# Side-chain requirements for an antibody against a Mucilaginibacter DNA glycosylase

The binding site on the G:T/U-mismatch repair DNA glycosylase from Mucilaginibacter mixes aromatic rings with charged side chains, mostly glutamates. An antibody Fv must cover the rings while leaving nearby charges with either water or a polar partner. All structures and binding outcomes here are computational predictions, and none comes from an assay.

Target sequence: MNPIHTPRPTIEWKAQLDDGSDFYTEEAIAESDKLIDNYLSALQVATNEYAMWKAIETAVKAFDQLNMDHDYFIETTEREDLAAYIQKAAEAAGLFYDGDVTEEWREEW

Starting design: VH: QVQLKESGPGLVAPSQSLSITCTVSGFSITKYYANWVRQPPEKGLEWLGMIKRGGTIEYNSALKSRLSITKDNSKSQVFLKMNSLQTDDTARYYCAMWTFNMEENYWGQGTLVTVSA VL: NIMMTQSPSSLAVSAGEKVTMSCKSSQSLRNNNPNNSRLAWYQQKPGQSPKLLIYWASIRYSGVPDRFTGSGSGTDFTLTINSVQTEDLAVYYCHQWYSGSTFGGGTKLEIK

Here is the predicted structure of the unmutated complex.
Amino acid sequence: MNPIHTPRPTIEWKAQLDDGSDFYTEEAIAESDKLIDNYLSALQVATNEYAMWKAIETAVKAFDQLNMDHDYFIETTEREDLAAYIQKAAEAAGLFYDGDVTEEWREEW
Amino acid sequence: QVQLKESGPGLVAPSQSLSITCTVSGFSITKYYANWVRQPPEKGLEWLGMIKRGGTIEYNSALKSRLSITKDNSKSQVFLKMNSLQTDDTARYYCAMWTFNMEENYWGQGTLVTVSA
Amino acid sequence: NIMMTQSPSSLAVSAGEKVTMSCKSSQSLRNNNPNNSRLAWYQQKPGQSPKLLIYWASIRYSGVPDRFTGSGSGTDFTLTINSVQTEDLAVYYCHQWYSGSTFGGGTKLEIK
């Protein structure tokens, strides 16, 4: 799996929280990092295009639930950054797609 | 229980238009690619086109000028319109629904459309 | 449109025999990842709608018996029935969903 050149969106969310924002919580950030870790692990072991799409689907649906559980904190900026990160990680694993890879499954962010 | 049911005119005169409705029960159609496929008597399957979950439409390029596909998510209905019918458009017309990864795949029983003077 | 060519157009075998049929596409059906292709196989029994057997070239759809196996990638694909049963009398179609959709012309399987 090639290196991912885009930092996780949670890095910026944590920086804003530490700078006094009440838009994020420690719990939402920690859970988001866990979902990202799970996603990267699934991509690392994926051996074909179908497995990569399943990793994407799982991550997107998990973020649906996380967003619902944490007051819908994923808004336009967060959504764009998260979708871009998910896509860059998939590209690092060898999946290239002309379009938003998250769109097919995204319901709550 | 998932069911797809095509409802069409049965008999159509040459040069007229065909309209078929696919009505879906048992689930919402919002996450599926909705497809139209036809099968002439004793012949193979021919894909006509699809409407994706987000509303983007793709058509069989050979038939594109005669086809229109639409849907109504709130009614769980998908519509096919085909213009300028000729006798070789006689076929069983199916609606079929599948997900992006093909993990769910549903077909109606089809409706026979006969084009005859 | 991507062209899908199936062979043979028909065949007849005795129950218990192994059957192999071919599907070829005019273009590769895979993304940059070489391991899967957007290729499906359907069974259509007389008087019935098509039923999905195999998707992603080799994955059996829910409820499909182990005797059905799909293989191949890129442009060349194979459906194998390891021990044909009498209920396998059908026409088998391949289907690409890489760009739009295209079905092959079908392979008719008869049981002697």

Antibody residues carry H: for the heavy chain or L: for the light chain, and target residues have no prefix. Numbering is sequential along each chain.

In the starting design, which is the first lead, H:Phe100 sits against Trp53, Tyr97, Glu104 and Trp105, while CDR-L2 covers Tyr50. Salt bridges join H:Arg53 to Glu107, H:Glu103 to Lys54 and L:Arg38 to Glu49.

## Variant 1

With H:Asn101Trp and L:Asn35Thr, binding is predicted to be severely compromised. In the current lead, H:Asn101 of CDR-H3 touches Tyr50, and L:Asn35 of CDR-L1 hydrogen-bonds to the Thr47 backbone. The variant has no reliable pose, so crowding by the indole and loss of that bond are only possible explanations.

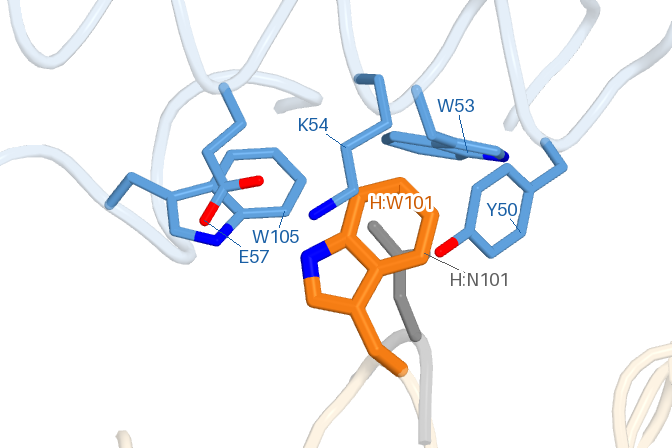
H:Asn101Trp is shown near Tyr50, Trp53 and Trp105, with the old side chain gray, the new one orange and target residues blue. Dashes in these pictures mark polar contacts in a single prediction; only those that persist from model to model count as bonds in the text.

## Variant 2

If H:Phe100Met and L:Arg38Gly are introduced, binding is expected to weaken sharply. Methionine removes the ring facing the target's aromatic cluster, and glycine cannot form the salt bridge to Glu49. Either loss could matter, but the bound arrangement is too uncertain to interpret.

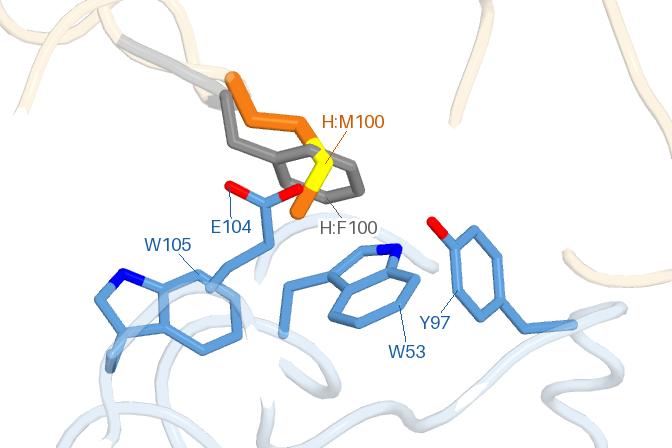
H:Phe100Met is overlaid on the earlier pose beside Trp53, Tyr97, Glu104 and Trp105.

## Variant 3

For H:Gly54Arg and L:Asn32Ser, the predicted effect is favorable. H:Gly54 in CDR-H2 has no stable contact, whereas arginine lies against Glu103 and hydrogen-bonds to the backbones of Glu103 and Arg106. Its long reach and hydrogen-bond donors plausibly suit this acidic loop.

In CDR-L1, serine trades glancing contacts with Gly94 and Phe96 for packing against Glu49, and neighboring L:Asn31 gains a hydrogen bond to that glutamate. The contributions cannot be separated, and both substitutions enter the current lead.

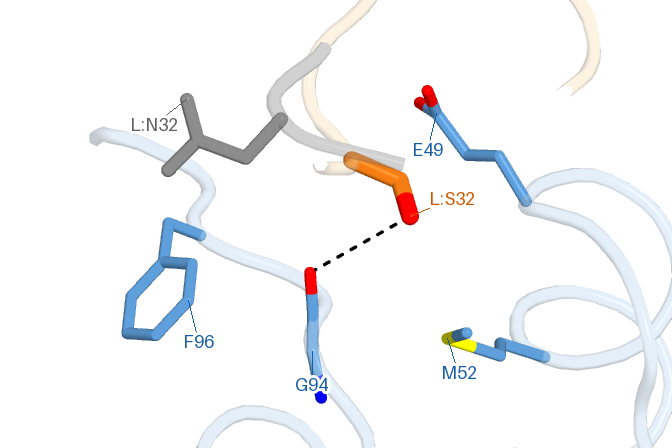
L:Asn32Ser is shown with Glu49, Met52, Gly94 and Phe96.

## Variant 4

With H:Arg54Met, L:Asn31Gly and L:Ser32Pro, modelled binding deteriorates greatly against the current lead. Methionine cannot donate arginine's hydrogen bonds, and glycine removes the amide at L:Asn31 beside Glu49. Adjacent glycine and proline might also reshape CDR-L1, although no dependable structure shows this.

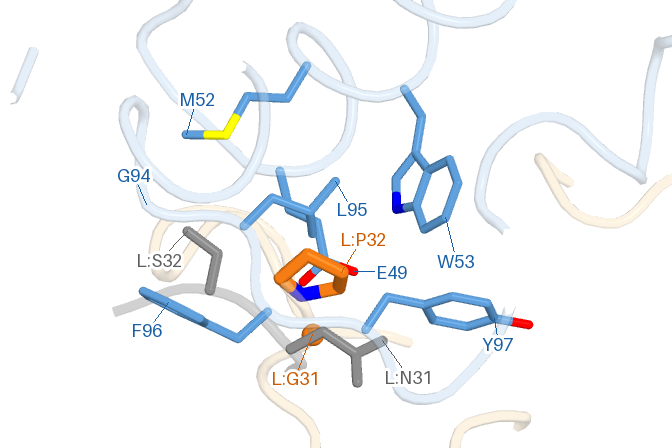
L:Ser32Pro and L:Asn31Gly are overlaid on the earlier pose near Glu49, Leu95 and Phe96.

## Variant 5

Making H:Phe100Ser and L:Ser32Phe would be expected to compromise binding severely. Serine is probably too small and polar to replace the ring against Trp53 and Trp105, while phenylalanine adds bulk beside Glu49. The complex cannot be placed reliably, leaving both explanations tentative.

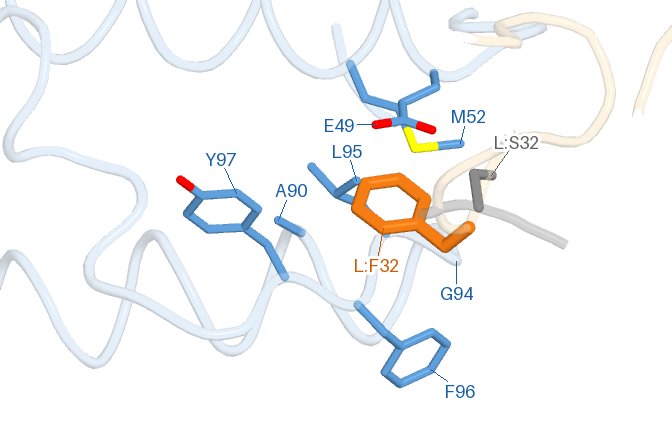
L:Ser32Phe is superimposed on the earlier pose near Glu49, Met52 and Phe96.

## Variant 6

If H:Arg53Lys, H:Glu103Val and L:Asn36Tyr are introduced, predicted binding weakens greatly. Lysine retains the charge that pairs with Glu107 but may not reproduce arginine's bonds to the target backbone. Valine cannot pair with Lys54, and tyrosine replaces a compact amide bonded to the Glu49 and Tyr50 backbones. No trustworthy pose distinguishes these possible costs.

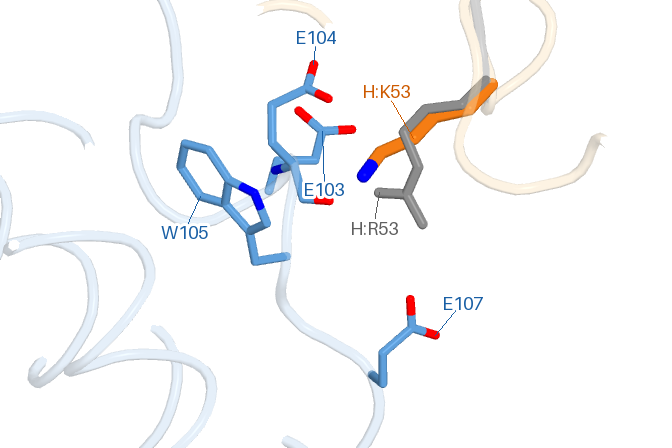
H:Arg53Lys is overlaid on the earlier pose with Glu103, Glu104 and Glu107.

## Variant 7

For H:Phe100Tyr and L:Tyr55Trp, the computed verdict is strongly unfavorable. The first adds a hydroxyl to the ring beside Glu104 and the aromatic cluster, and the second enlarges a framework residue that only grazes Tyr50. The pose is unresolved, and the earlier contacts do not explain so large a penalty.

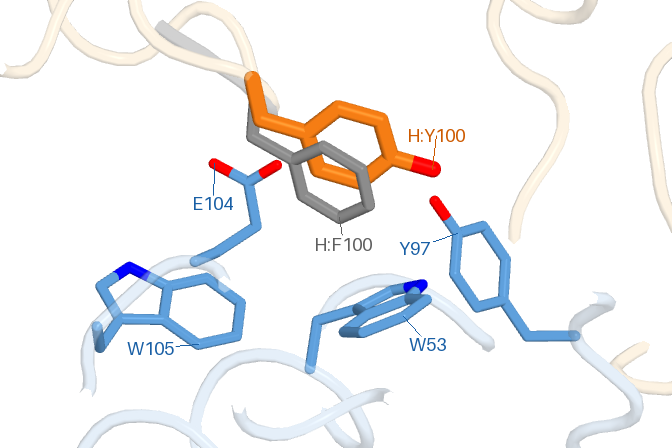
H:Phe100Tyr is superimposed on the earlier pose among Trp53, Tyr97, Glu104 and Trp105.

## Variant 8

With H:Asn101Leu and L:Trp56Phe, predicted binding improves over the current lead. Where asparagine touches Tyr50, leucine reaches Trp53 and Trp105, suggesting that a medium-sized hydrophobic side chain suits these indoles. In CDR-L2, phenylalanine preserves tryptophan's contacts with Glu49, Tyr50 and Trp53.

Nearby, L:Tyr55 regains packing against Tyr50, and L:Asn31 exchanges its Glu49 contacts for packing against Phe96. Both substitutions are carried forward.

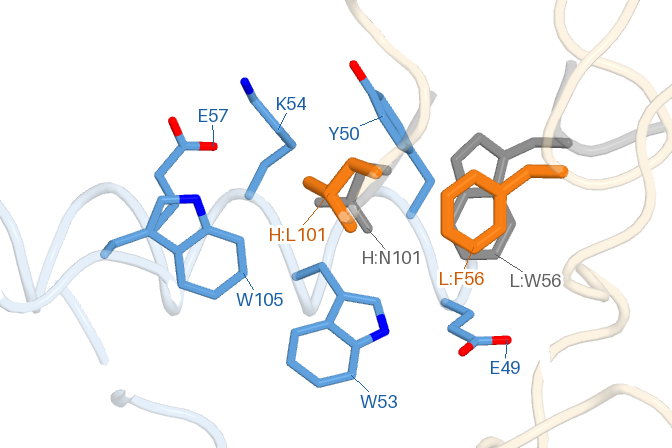
H:Asn101Leu and L:Trp56Phe are shown with Glu49, Tyr50, Trp53 and Trp105.

## Variant 9

If H:Phe100Ile and L:Asn31Ala were made, predicted binding would be much poorer. Isoleucine touches the same residues as phenylalanine, though a branched chain may fit them less well than a flat ring. Alanine loses the backbone hydrogen bond and close packing with Phe96. New hydrogen bonds from H:Tyr33 and H:Arg53 apparently do not compensate.

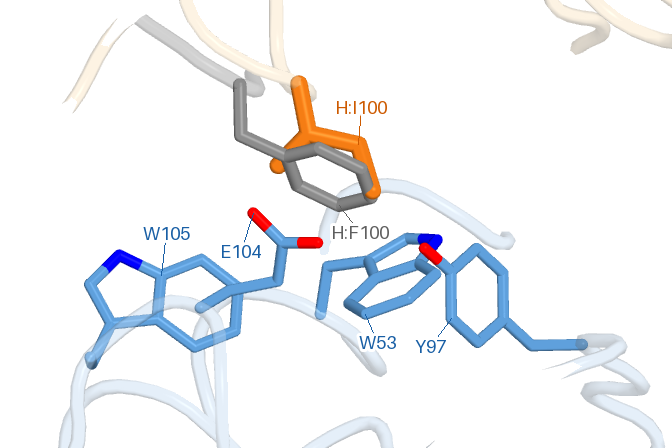
H:Phe100Ile is shown among Trp53, Tyr97, Glu104 and Trp105.

## Variant 10

Introducing H:Glu103Lys and L:Asn31Tyr is expected to weaken binding sharply. The charge reversal in CDR-H3 removes the Tyr50 hydrogen bond and replaces the Lys54 salt bridge with neighboring positive charges. Tyrosine keeps the backbone bond to Phe96 and contacts Glu49 and Tyr97. The reversal therefore seems the likelier cause, although it is not tested alone.

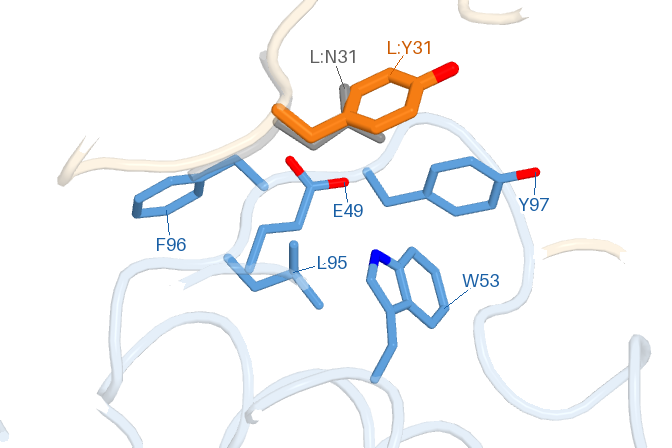
L:Asn31Tyr is shown with Glu49, Phe96 and Tyr97.

## Variant 11

For L:Tyr55Thr and L:Ile59Pro, the prediction is unfavorable. Both original residues rest against Tyr50, and neither replacement holds a contact, so uncovering that ring is a plausible cost. CDR-L1 also loses the L:Asn31 backbone bond to Phe96 and the L:Ser32 contact with Glu49.

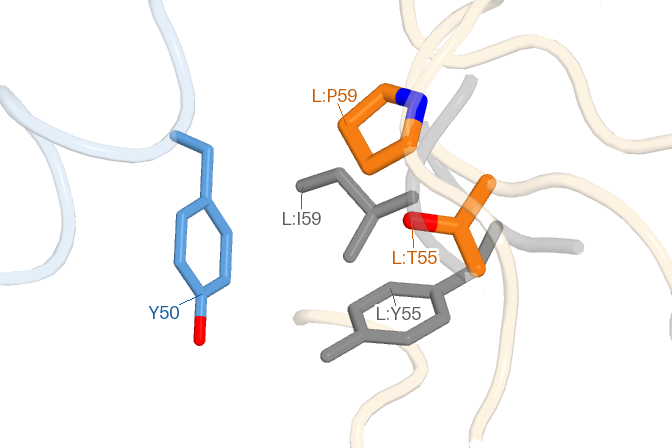
L:Tyr55Thr and L:Ile59Pro are shown beside Tyr50.

## Variant 12

With L:Ser32Leu and L:Phe56Trp, computed binding holds about steady, and the current lead stays. Leucine contacts Phe96 instead of Glu49 and Leu95, while the restored tryptophan keeps phenylalanine's partners. This tolerance suggests that H:Leu101 drives the gain in variant 8, but the accompanying substitution prevents a clean comparison.

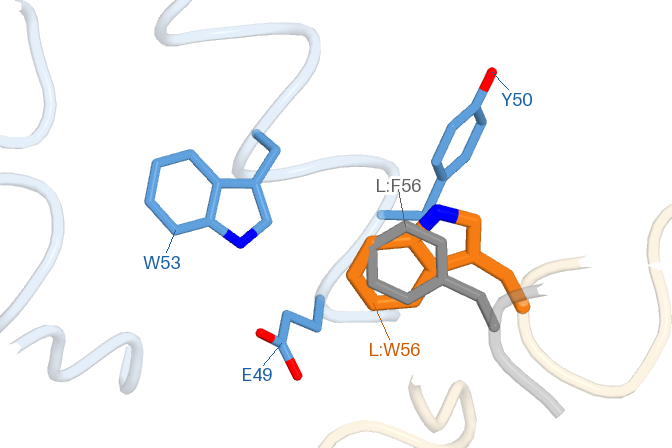
L:Phe56Trp is shown against Glu49, Tyr50 and Trp53.

## Variant 13

Making L:Asn33Ile and L:Pro34Asn would leave predicted binding essentially unchanged, and neither is retained. Isoleucine keeps the main-chain hydrogen bond to Gly94, which needs no particular side chain, and adds packing there. Asparagine preserves proline's contacts with Thr47 and Met52 but loses Asn48.

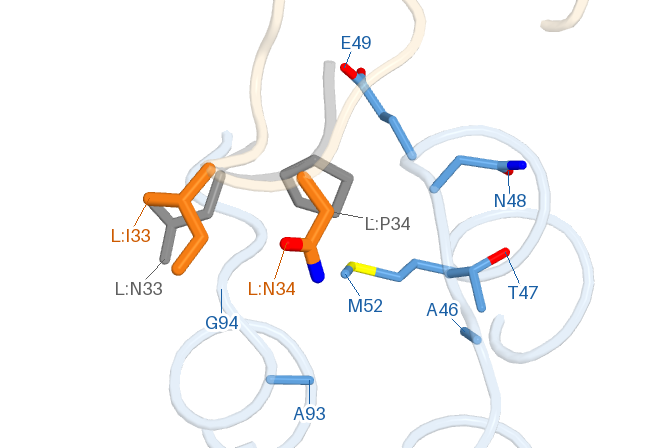
L:Pro34Asn and L:Asn33Ile are shown near Thr47, Asn48, Met52 and Gly94.

## Variant 14

If H:Arg54Phe and L:Ile59Trp are introduced, modelled binding weakens greatly. Phenylalanine still touches Glu103 but cannot make arginine's bonds to the target backbone. Tryptophan still meets Tyr50, while CDR-L1 loses contacts with Glu49 and Phe96. Together with variant 4, this suggests that hydrophobic packing cannot replace H:Arg54, though the larger light-chain residue may also contribute.

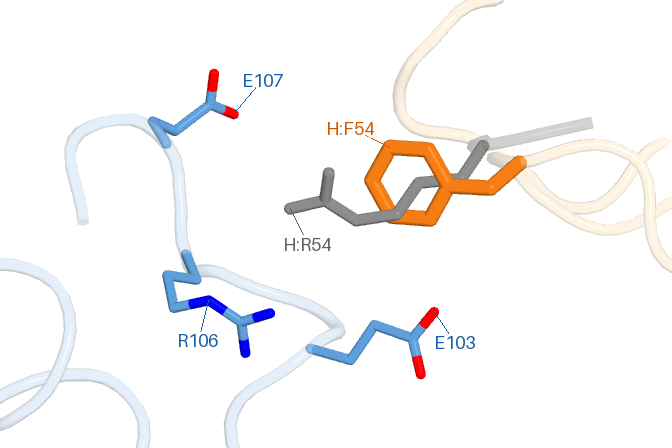
H:Arg54Phe is shown with Glu103, Arg106 and Glu107.

## Variant 15

For H:Tyr33Arg, L:Pro34Ile and L:Asn35Arg, the predicted verdict is favorable. In CDR-H1, arginine replaces tyrosine's hydrogen bond to Glu104 with a salt bridge and also bonds to Tyr97. L:Ile34 gives up Thr47, keeps Asn48 and Met52, and reaches Glu49, Gly94 and Leu95. L:Asn35 has no persistent contact in the current lead, whereas arginine lies against Asn48 and forms a main-chain bond with Glu49.

Better charge pairing and broader packing may outweigh the loss of the L:Asn33 bond to Gly94. All three substitutions are kept, with their individual effects unresolved.

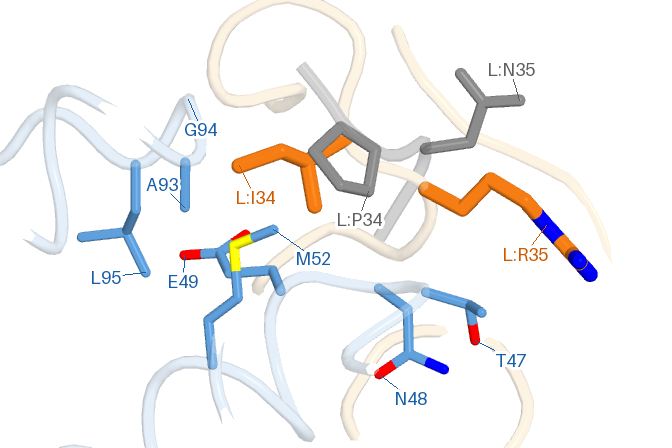
L:Pro34Ile and L:Asn35Arg are shown with Asn48, Glu49, Met52, Gly94 and Leu95.

## What the predictions favor

Variant 15 is the best design overall and is predicted to bind far better than the start. It carries H:Tyr33Arg, H:Gly54Arg, H:Asn101Leu, L:Asn32Ser, L:Pro34Ile, L:Asn35Arg and L:Trp56Phe.

Final design: VH: QVQLKESGPGLVAPSQSLSITCTVSGFSITKYRANWVRQPPEKGLEWLGMIKRRGTIEYNSALKSRLSITKDNSKSQVFLKMNSLQTDDTARYYCAMWTFLMEENYWGQGTLVTVSA VL: NIMMTQSPSSLAVSAGEKVTMSCKSSQSLRNSNIRNSRLAWYQQKPGQSPKLLIYFASIRYSGVPDRFTGSGSGTDFTLTINSVQTEDLAVYYCHQWYSGSTFGGGTKLEIK

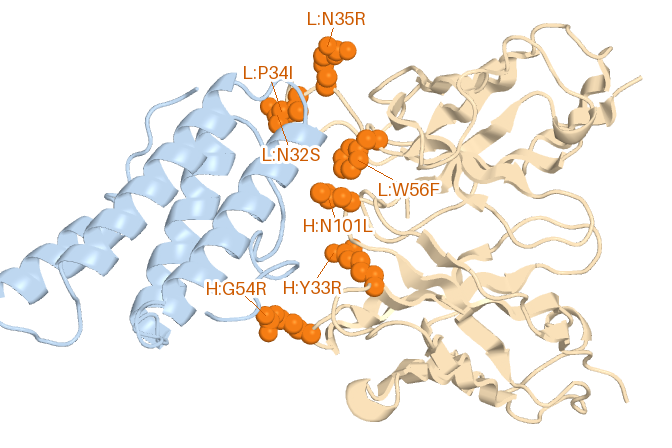
The final complex shows the target in pale blue and the antibody in pale orange, with side chains that differ from the start as orange spheres.

Because every variant combines substitutions, preferences at single positions remain inferences. The predictions favor arginines at H:33, H:53 and H:54, supplying charge and hydrogen bonds to the acidic loop from Glu103 to Glu107. The aromatic cluster favors phenylalanine at H:100 and a moderate hydrophobe such as leucine at H:101. Tyr50 is best kept covered by L:Ile59 and either phenylalanine or tryptophan at L:56, with H:Glu103 and L:Arg38 pairing with nearby Lys54 and Glu49.

In CDR-L1, the favored arrangement holds L:Asn31 against Phe96 and L:Ile34 against Met52 and Leu95, although L:32 to L:34 tolerate some variation. The predictions argue against replacing H:Phe100, removing the hydrogen-bond donors at H:54, neutralizing or reversing the paired charges, and uncovering Tyr50.